Client: What is the target?

Consultant: An antibiotic biosynthesis monooxygenase from Actinomycetes, possibly just one domain of it. The binder is a nanobody. Every structure and outcome here is computed, with no experimental check.

Client: The target sequence is: MSAKIIQYRTRREAAAENRRLVEAVLREAAQVADIQYAAFQQDDGVTFVHIVSQGSAQLTGLASFAEFQRDFDSRVEPGSRTTTTVDVLGLAVAPTPAAAPGA

The starting nanobody, numbered sequentially rather than by an antibody scheme, is: QVQLVESGGGLVQPGGSLRLSCVDSRSVLSRYDPNWYRQAPGKERELVAALKTFWDPKYADSVKGRFTISRDNAKNTVYLQMRDLKPEDTAVYYCNLVYFRTKKRTPWGQGTQVTVSS

A model of the two together, with the target as the first chain:
């Protein structure tokens, strides 16, 4: 099983909006079975890292993801987006009592 | 309706290069994934390149490493940079946009002819 690690930098003035959009994707994705997705903002405030290990088609189909993709290129420093494909060794995530399975 | 105008085609010798352009008159490029297709006489239209915005672009195996899809949002323009052209690349090239949410496609334009003469 493989995952994609996507990394890019935003323009500084676009970082807050990009963060808001990513947080919306994370909230919606948390309600969809079979999506395995994590996102990070580095301490420089402008570098974002996304890890998608399962459910990229389902993730791409979310309304929040369509909004995230809208104007993506204008938020991102040209040429900064990279993708690395990795083998998944495993995931160690504690169960979340607030989220029901399959919700 | 989004209307697309392709340009940049022409006659070129094998090994040559061309850059195709596709201009969107409605200035809404940032809401779509752009694609390039081509159609040779008597053949079906085939995908050449797809720009996936957040994800990596996809290419037909026959053009991988030789063609590059890109966009310039300030000019509302999609590009296809073609290098190391071969006679089998001879076709009419069309651009197309796929809307993020509905996956609906824009109507086909007139296309631009690329001829690679041996």

Where is the site?

Consultant: It spans the target's helical residues from S56 to D73, strand residues I6, Y8, H50, V52 and T83, and R81 in a loop. The starting design is our first reference, and any variant that beats the reference replaces it.

Client: What happens with S30N in CDR1 and F100R in CDR3?

Consultant: Predicted binding is greatly reduced. In the reference, S30 hydrogen-bonds to target D71, and F100 rests against target A66 and Q69. Arginine puts a charge where a nonpolar ring sat, but the variant cannot be placed reliably, and either mutation could be responsible.

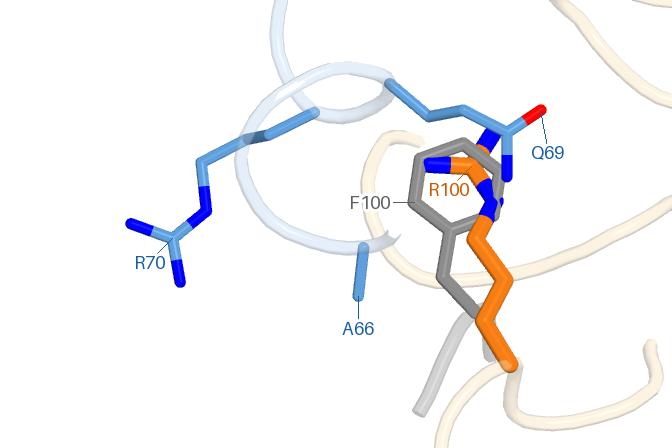
F100R near target A66, Q69 and R70, with the old side chain gray, the new one orange and target residues blue. These views use one predicted model apiece and draw its polar contacts as dashes; the text counts only contacts that most of the models share.

Client: And S30N with R101Y in CDR3?

Consultant: This is a better predicted binder and becomes the reference. N30 keeps a hydrogen bond to target D71, though the backbone-to-backbone bond goes. R101 touched target A66 and formed a salt bridge with E67; tyrosine lies against both and hydrogen-bonds to E67. Binder K103 also gains a bond to the target's T60 backbone. The ring may cover this helix better, but neither mutation is isolated.

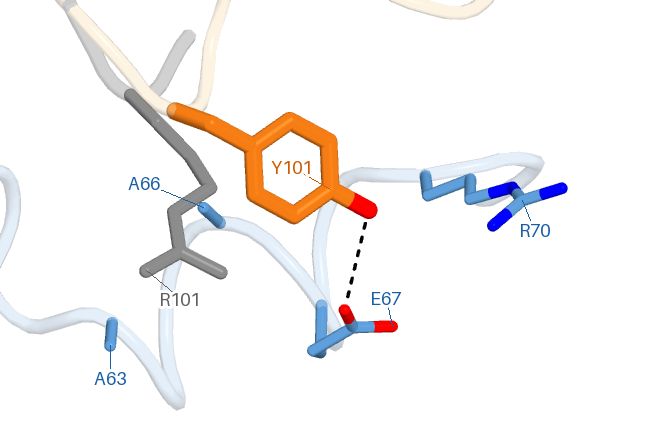
R101Y beside target A63, A66, E67 and R70.

Client: What about F100N and Y101H?

Consultant: They sharply reduce predicted binding. F100 covered target A66, Q69 and R70, while Y101 covered A66 and E67. Smaller, more polar replacements plausibly shield this surface less well, though no dependable pose emerges to show it.

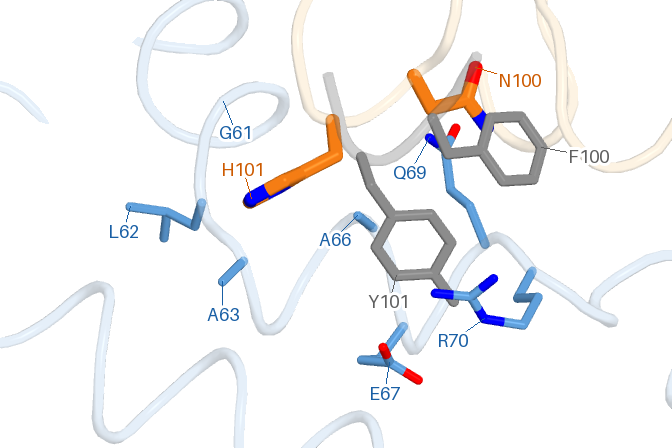
F100N and Y101H near target A66, E67, Q69 and R70.

Client: Suppose we combine F54Y in CDR2 with Y101F?

Consultant: That gives a far poorer predicted binder, with no settled placement. F54 sat among target I6, H50, F65, F68 and F72, a largely nonpolar pocket where an added hydroxyl may lack a partner. Meanwhile, Y101F removes the hydroxyl available to target E67. Either could hurt.

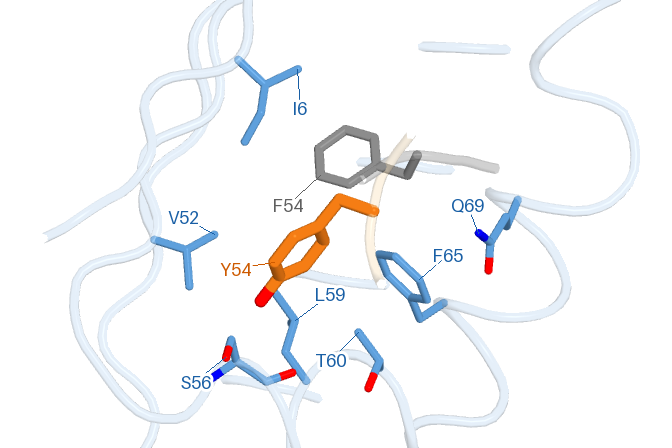
F54Y with target I6, V52, L59, F65 and Q69.

Client: How do F100D and Y101D fare?

Consultant: Predicted binding is heavily reduced, and the pose is uncertain. Both rings that covered target A66 give way to short acids, which could also repel target E67.

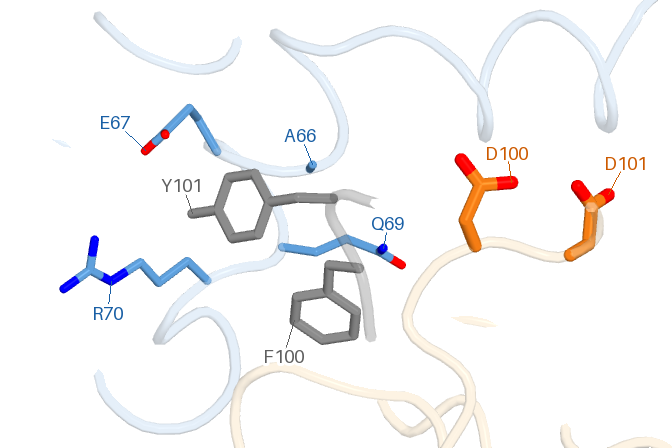
F100D and Y101D overlaid on the reference pose, near target A66, E67, Q69 and R70.

Client: What does D33N in CDR1 do?

Consultant: It improves predicted binding, so it joins the reference. Neither residue steadily touches the target, but binder N30 gains contact with target D71, and binder F54 with target Y8. Removing the charge may act indirectly; the contacts don't establish how.

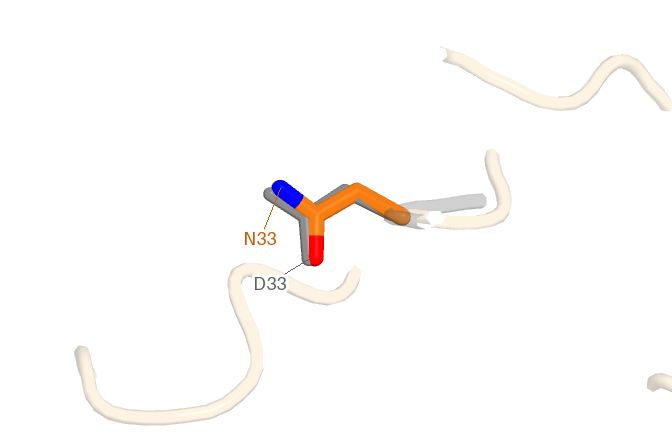
D33N, with no target residue close enough to draw.

Client: And W55Y in CDR2 with K103T in CDR3?

Consultant: The variant is a much poorer predicted binder, with no trustworthy pose. W55 lay against target I6, V52, S56, L59 and F65, and both it and K103 hydrogen-bonded to target T60. A smaller ring may underfill that patch, and threonine may not reach as lysine does.

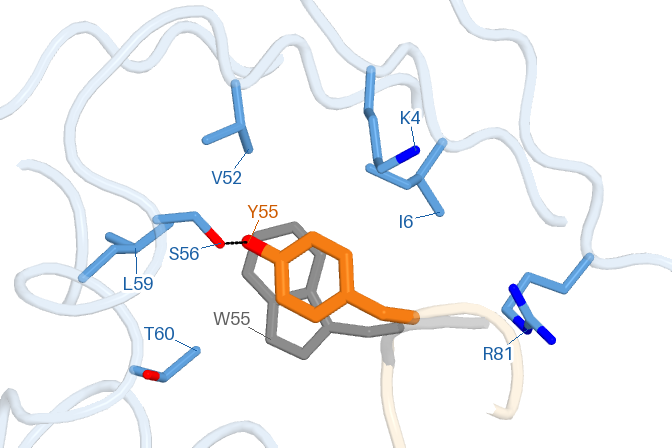
W55Y among target I6, V52, S56, L59 and T60.

Client: What if Y101R alone restores the arginine?

Consultant: Predicted binding is greatly reduced. R101 touches target A66 but loses tyrosine's contacts with E67, without recovering the original salt bridge. CDR2 contacts change too: W55 gains some with target T60 and R81, but T53 leaves Q69 and F72, and F54 loses its backbone bond to Q69. Tyrosine thus appears to help seat the wider interface.

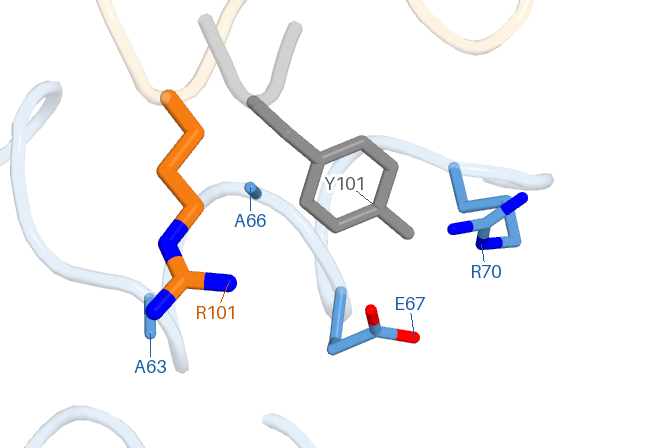
Y101R beside target A63, A66, E67 and R70.

Client: How about T53V and D56W, both in CDR2?

Consultant: Together they make a far poorer predicted binder, whose position is unresolved. T53 nestled against target Q69 and F72, and binder D56 formed a salt bridge with target R81 and a hydrogen bond with T83. Valine keeps threonine's shape, whereas tryptophan adds bulk and removes the charge, so D56W seems the likelier cause.

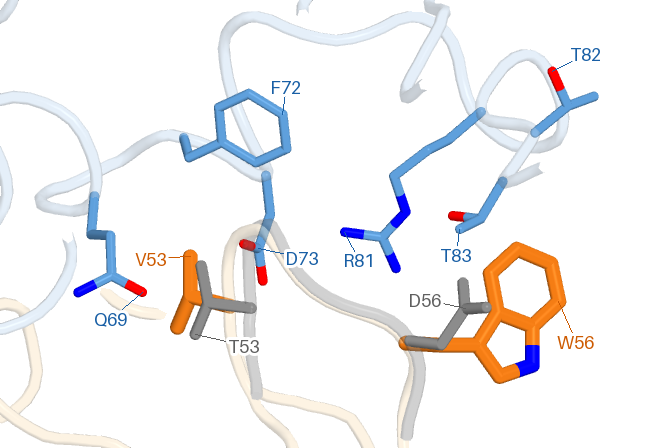
T53V and D56W near target Q69, F72, R81 and T83.

Client: And D56V with Y101F?

Consultant: Predicted binding is again severely reduced, without a reliable pose. Valine cannot reproduce aspartate's bonds to target R81 and T83, and phenylalanine cannot make tyrosine's hydrogen bond to E67. The two losses can't be separated.

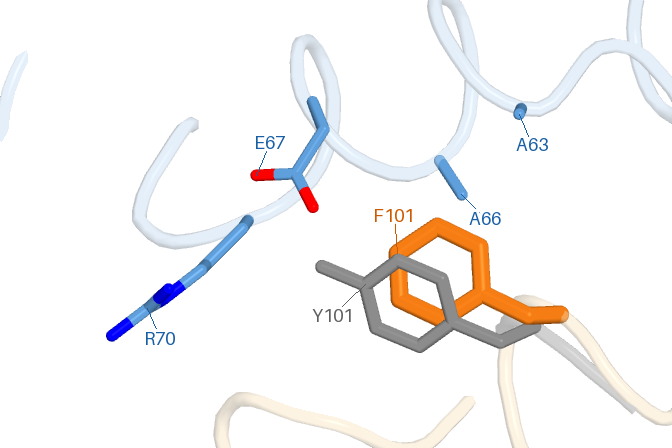
Y101F overlaid on the reference pose, beside target A63, A66, E67 and R70.

Client: What comes of F54Y with F100L?

Consultant: A much poorer predicted binder, with no clear placement. F54Y again brings a hydroxyl to the target's aromatic pocket, while leucine replaces the ring against target A66, Q69 and R70. Both F54Y variants fare badly, which casts suspicion on it without isolating it.

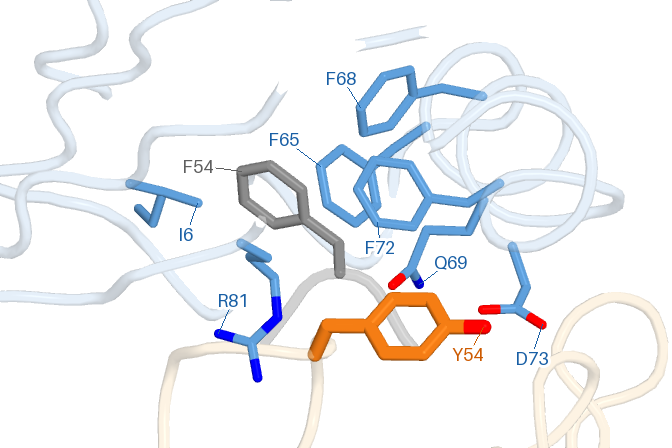
F54Y among target I6, F65, F68, F72 and R81.

Client: What if we revert with N30S and Y101R?

Consultant: Predicted binding is greatly reduced. The mutations replace N30, which bonded to target D71, and Y101, which bonded to E67. This is simply the starting design plus D33N, yet its pose is uncertain, so the benefit of N33 may depend on the other mutations.

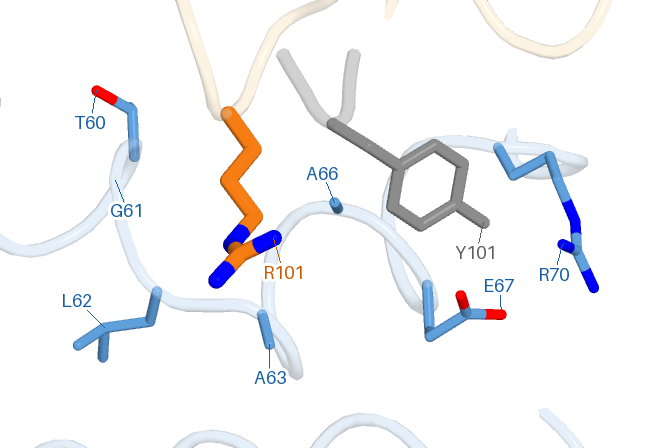
Y101R near target T60, A63, A66, E67 and R70.

Client: And R31K in CDR1 with T53E?

Consultant: That is a far poorer predicted binder, and it cannot be positioned with confidence. R31 lay against target R70, and lysine retains that like-charge pairing. Glutamate brings length and charge to where T53 met target Q69 and F72, perhaps the greater disruption.

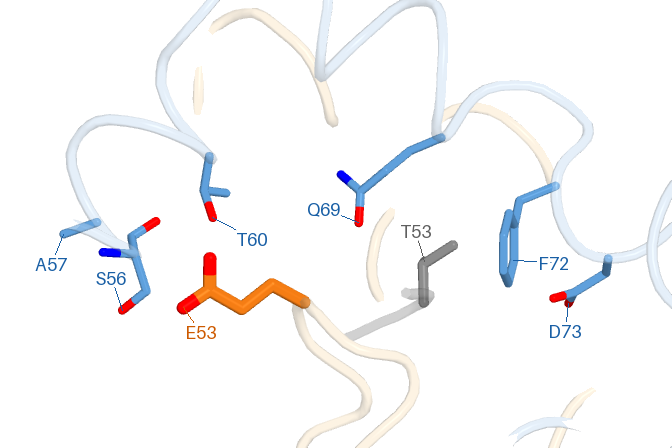
T53E overlaid on the reference pose, near target Q69, F72 and D73.

Client: How do T53S and W55F compare?

Consultant: They reduce predicted binding. S53 makes a backbone hydrogen bond with target Q69 but loses threonine's snug fit against Q69 and F72, and binder F54 also lets go of Q69. F55 touches target I6, T60 and F65, but gives up V52, S56, L59 and the hydrogen bond to T60. Both smaller side chains seem to leave space unfilled.

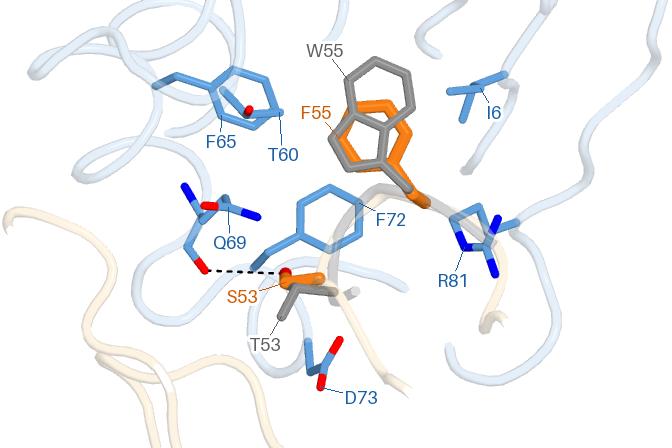
T53S and W55F with target I6, T60, F65, Q69 and F72.

Client: What about R31Y with F100L?

Consultant: Predicted binding is improved, making this the reference. Y31 still lies against target R70, now without the like charge, and L100 keeps phenylalanine's contacts with A66, Q69 and R70. Binder Y101 gains a hydrogen bond to R70, and T53 a backbone bond to Q69, while F54 releases Q69 and N30 loses some contact with D71. Relieved repulsion is a plausible explanation, though credit belongs to the pair. Leucine being tolerated here also points to F54Y as the earlier problem.

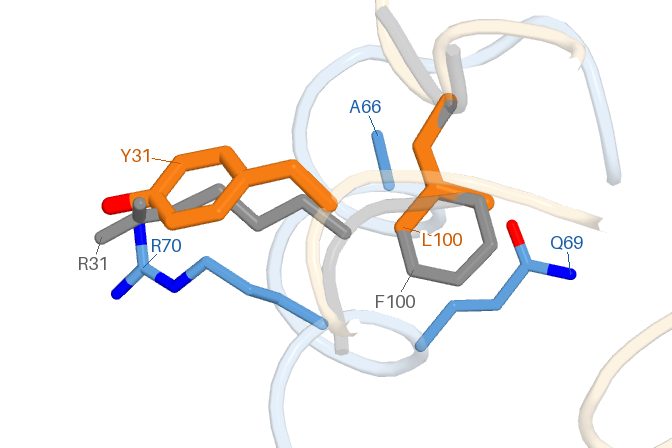
R31Y and F100L beside target A66, Q69 and R70.

Client: And F54M?

Consultant: It greatly reduces predicted binding on its own, leaving no credible pose. F54 fitted among target I6, Y8, H50, F65, F68 and F72, with a backbone bond to R81. Methionine is also hydrophobic, but flexible and without a ring, so this pocket probably needs phenylalanine's shape.

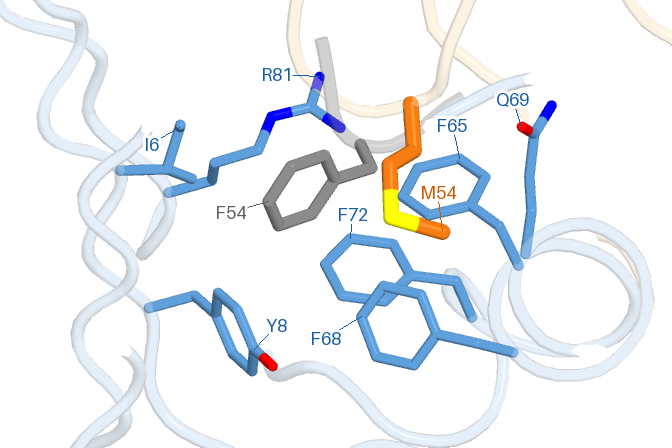
F54M among target I6, Y8, F65, F68 and F72.

Client: Which design is best overall?

Consultant: The one carrying S30N, R31Y, D33N, F100L and R101Y. It is a far better predicted binder than the start, with a confidently modelled interface.

Its sequence is: QVQLVESGGGLVQPGGSLRLSCVDSRSVLNYYNPNWYRQAPGKERELVAALKTFWDPKYADSVKGRFTISRDNAKNTVYLQMRDLKPEDTAVYYCNLVYLYTKKRTPWGQGTQVTVSS

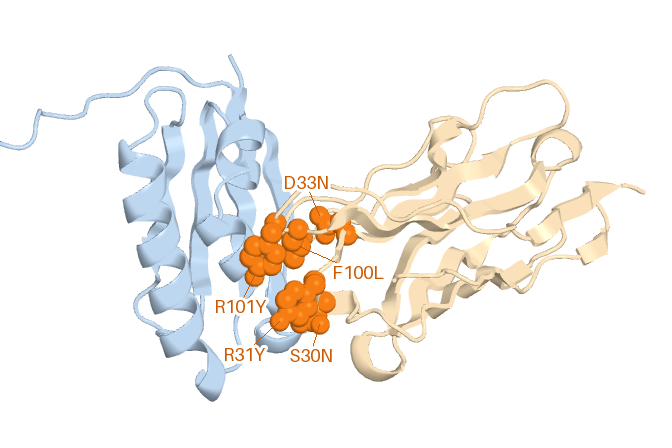
The final complex, with the target pale blue, the binder pale orange and side chains that differ from the start as orange spheres.

Client: So what does this target want from a binder?

Consultant: The predictions favor a CDR2 core with F54 in the aromatic pocket and the large W55 spanning target I6, V52, L59 and F65. Beside them, compact T53 fits target Q69 and F72, and acidic D56 pairs with target R81. Framework R71 supplies another salt bridge, to target D73, though it is never varied.

Along the helix, they favor nonpolar leucine or phenylalanine at binder position 100, and tyrosine at 101 to cover target A66 and bond to E67 and R70. Binder N30 and K103 offer hydrogen bonds to target D71 and T60, with uncharged Y31 beside target R70 and neutral N33 away from direct contact.

They disfavor methionine at binder position 54 and arginine at 101 most clearly, since those mutations appear alone. Paired mutations also argue, less firmly, against a hydroxyl at 54, smaller rings at 55, hydrophobic residues at 56, an acid at 53, and charged or small polar residues at 100.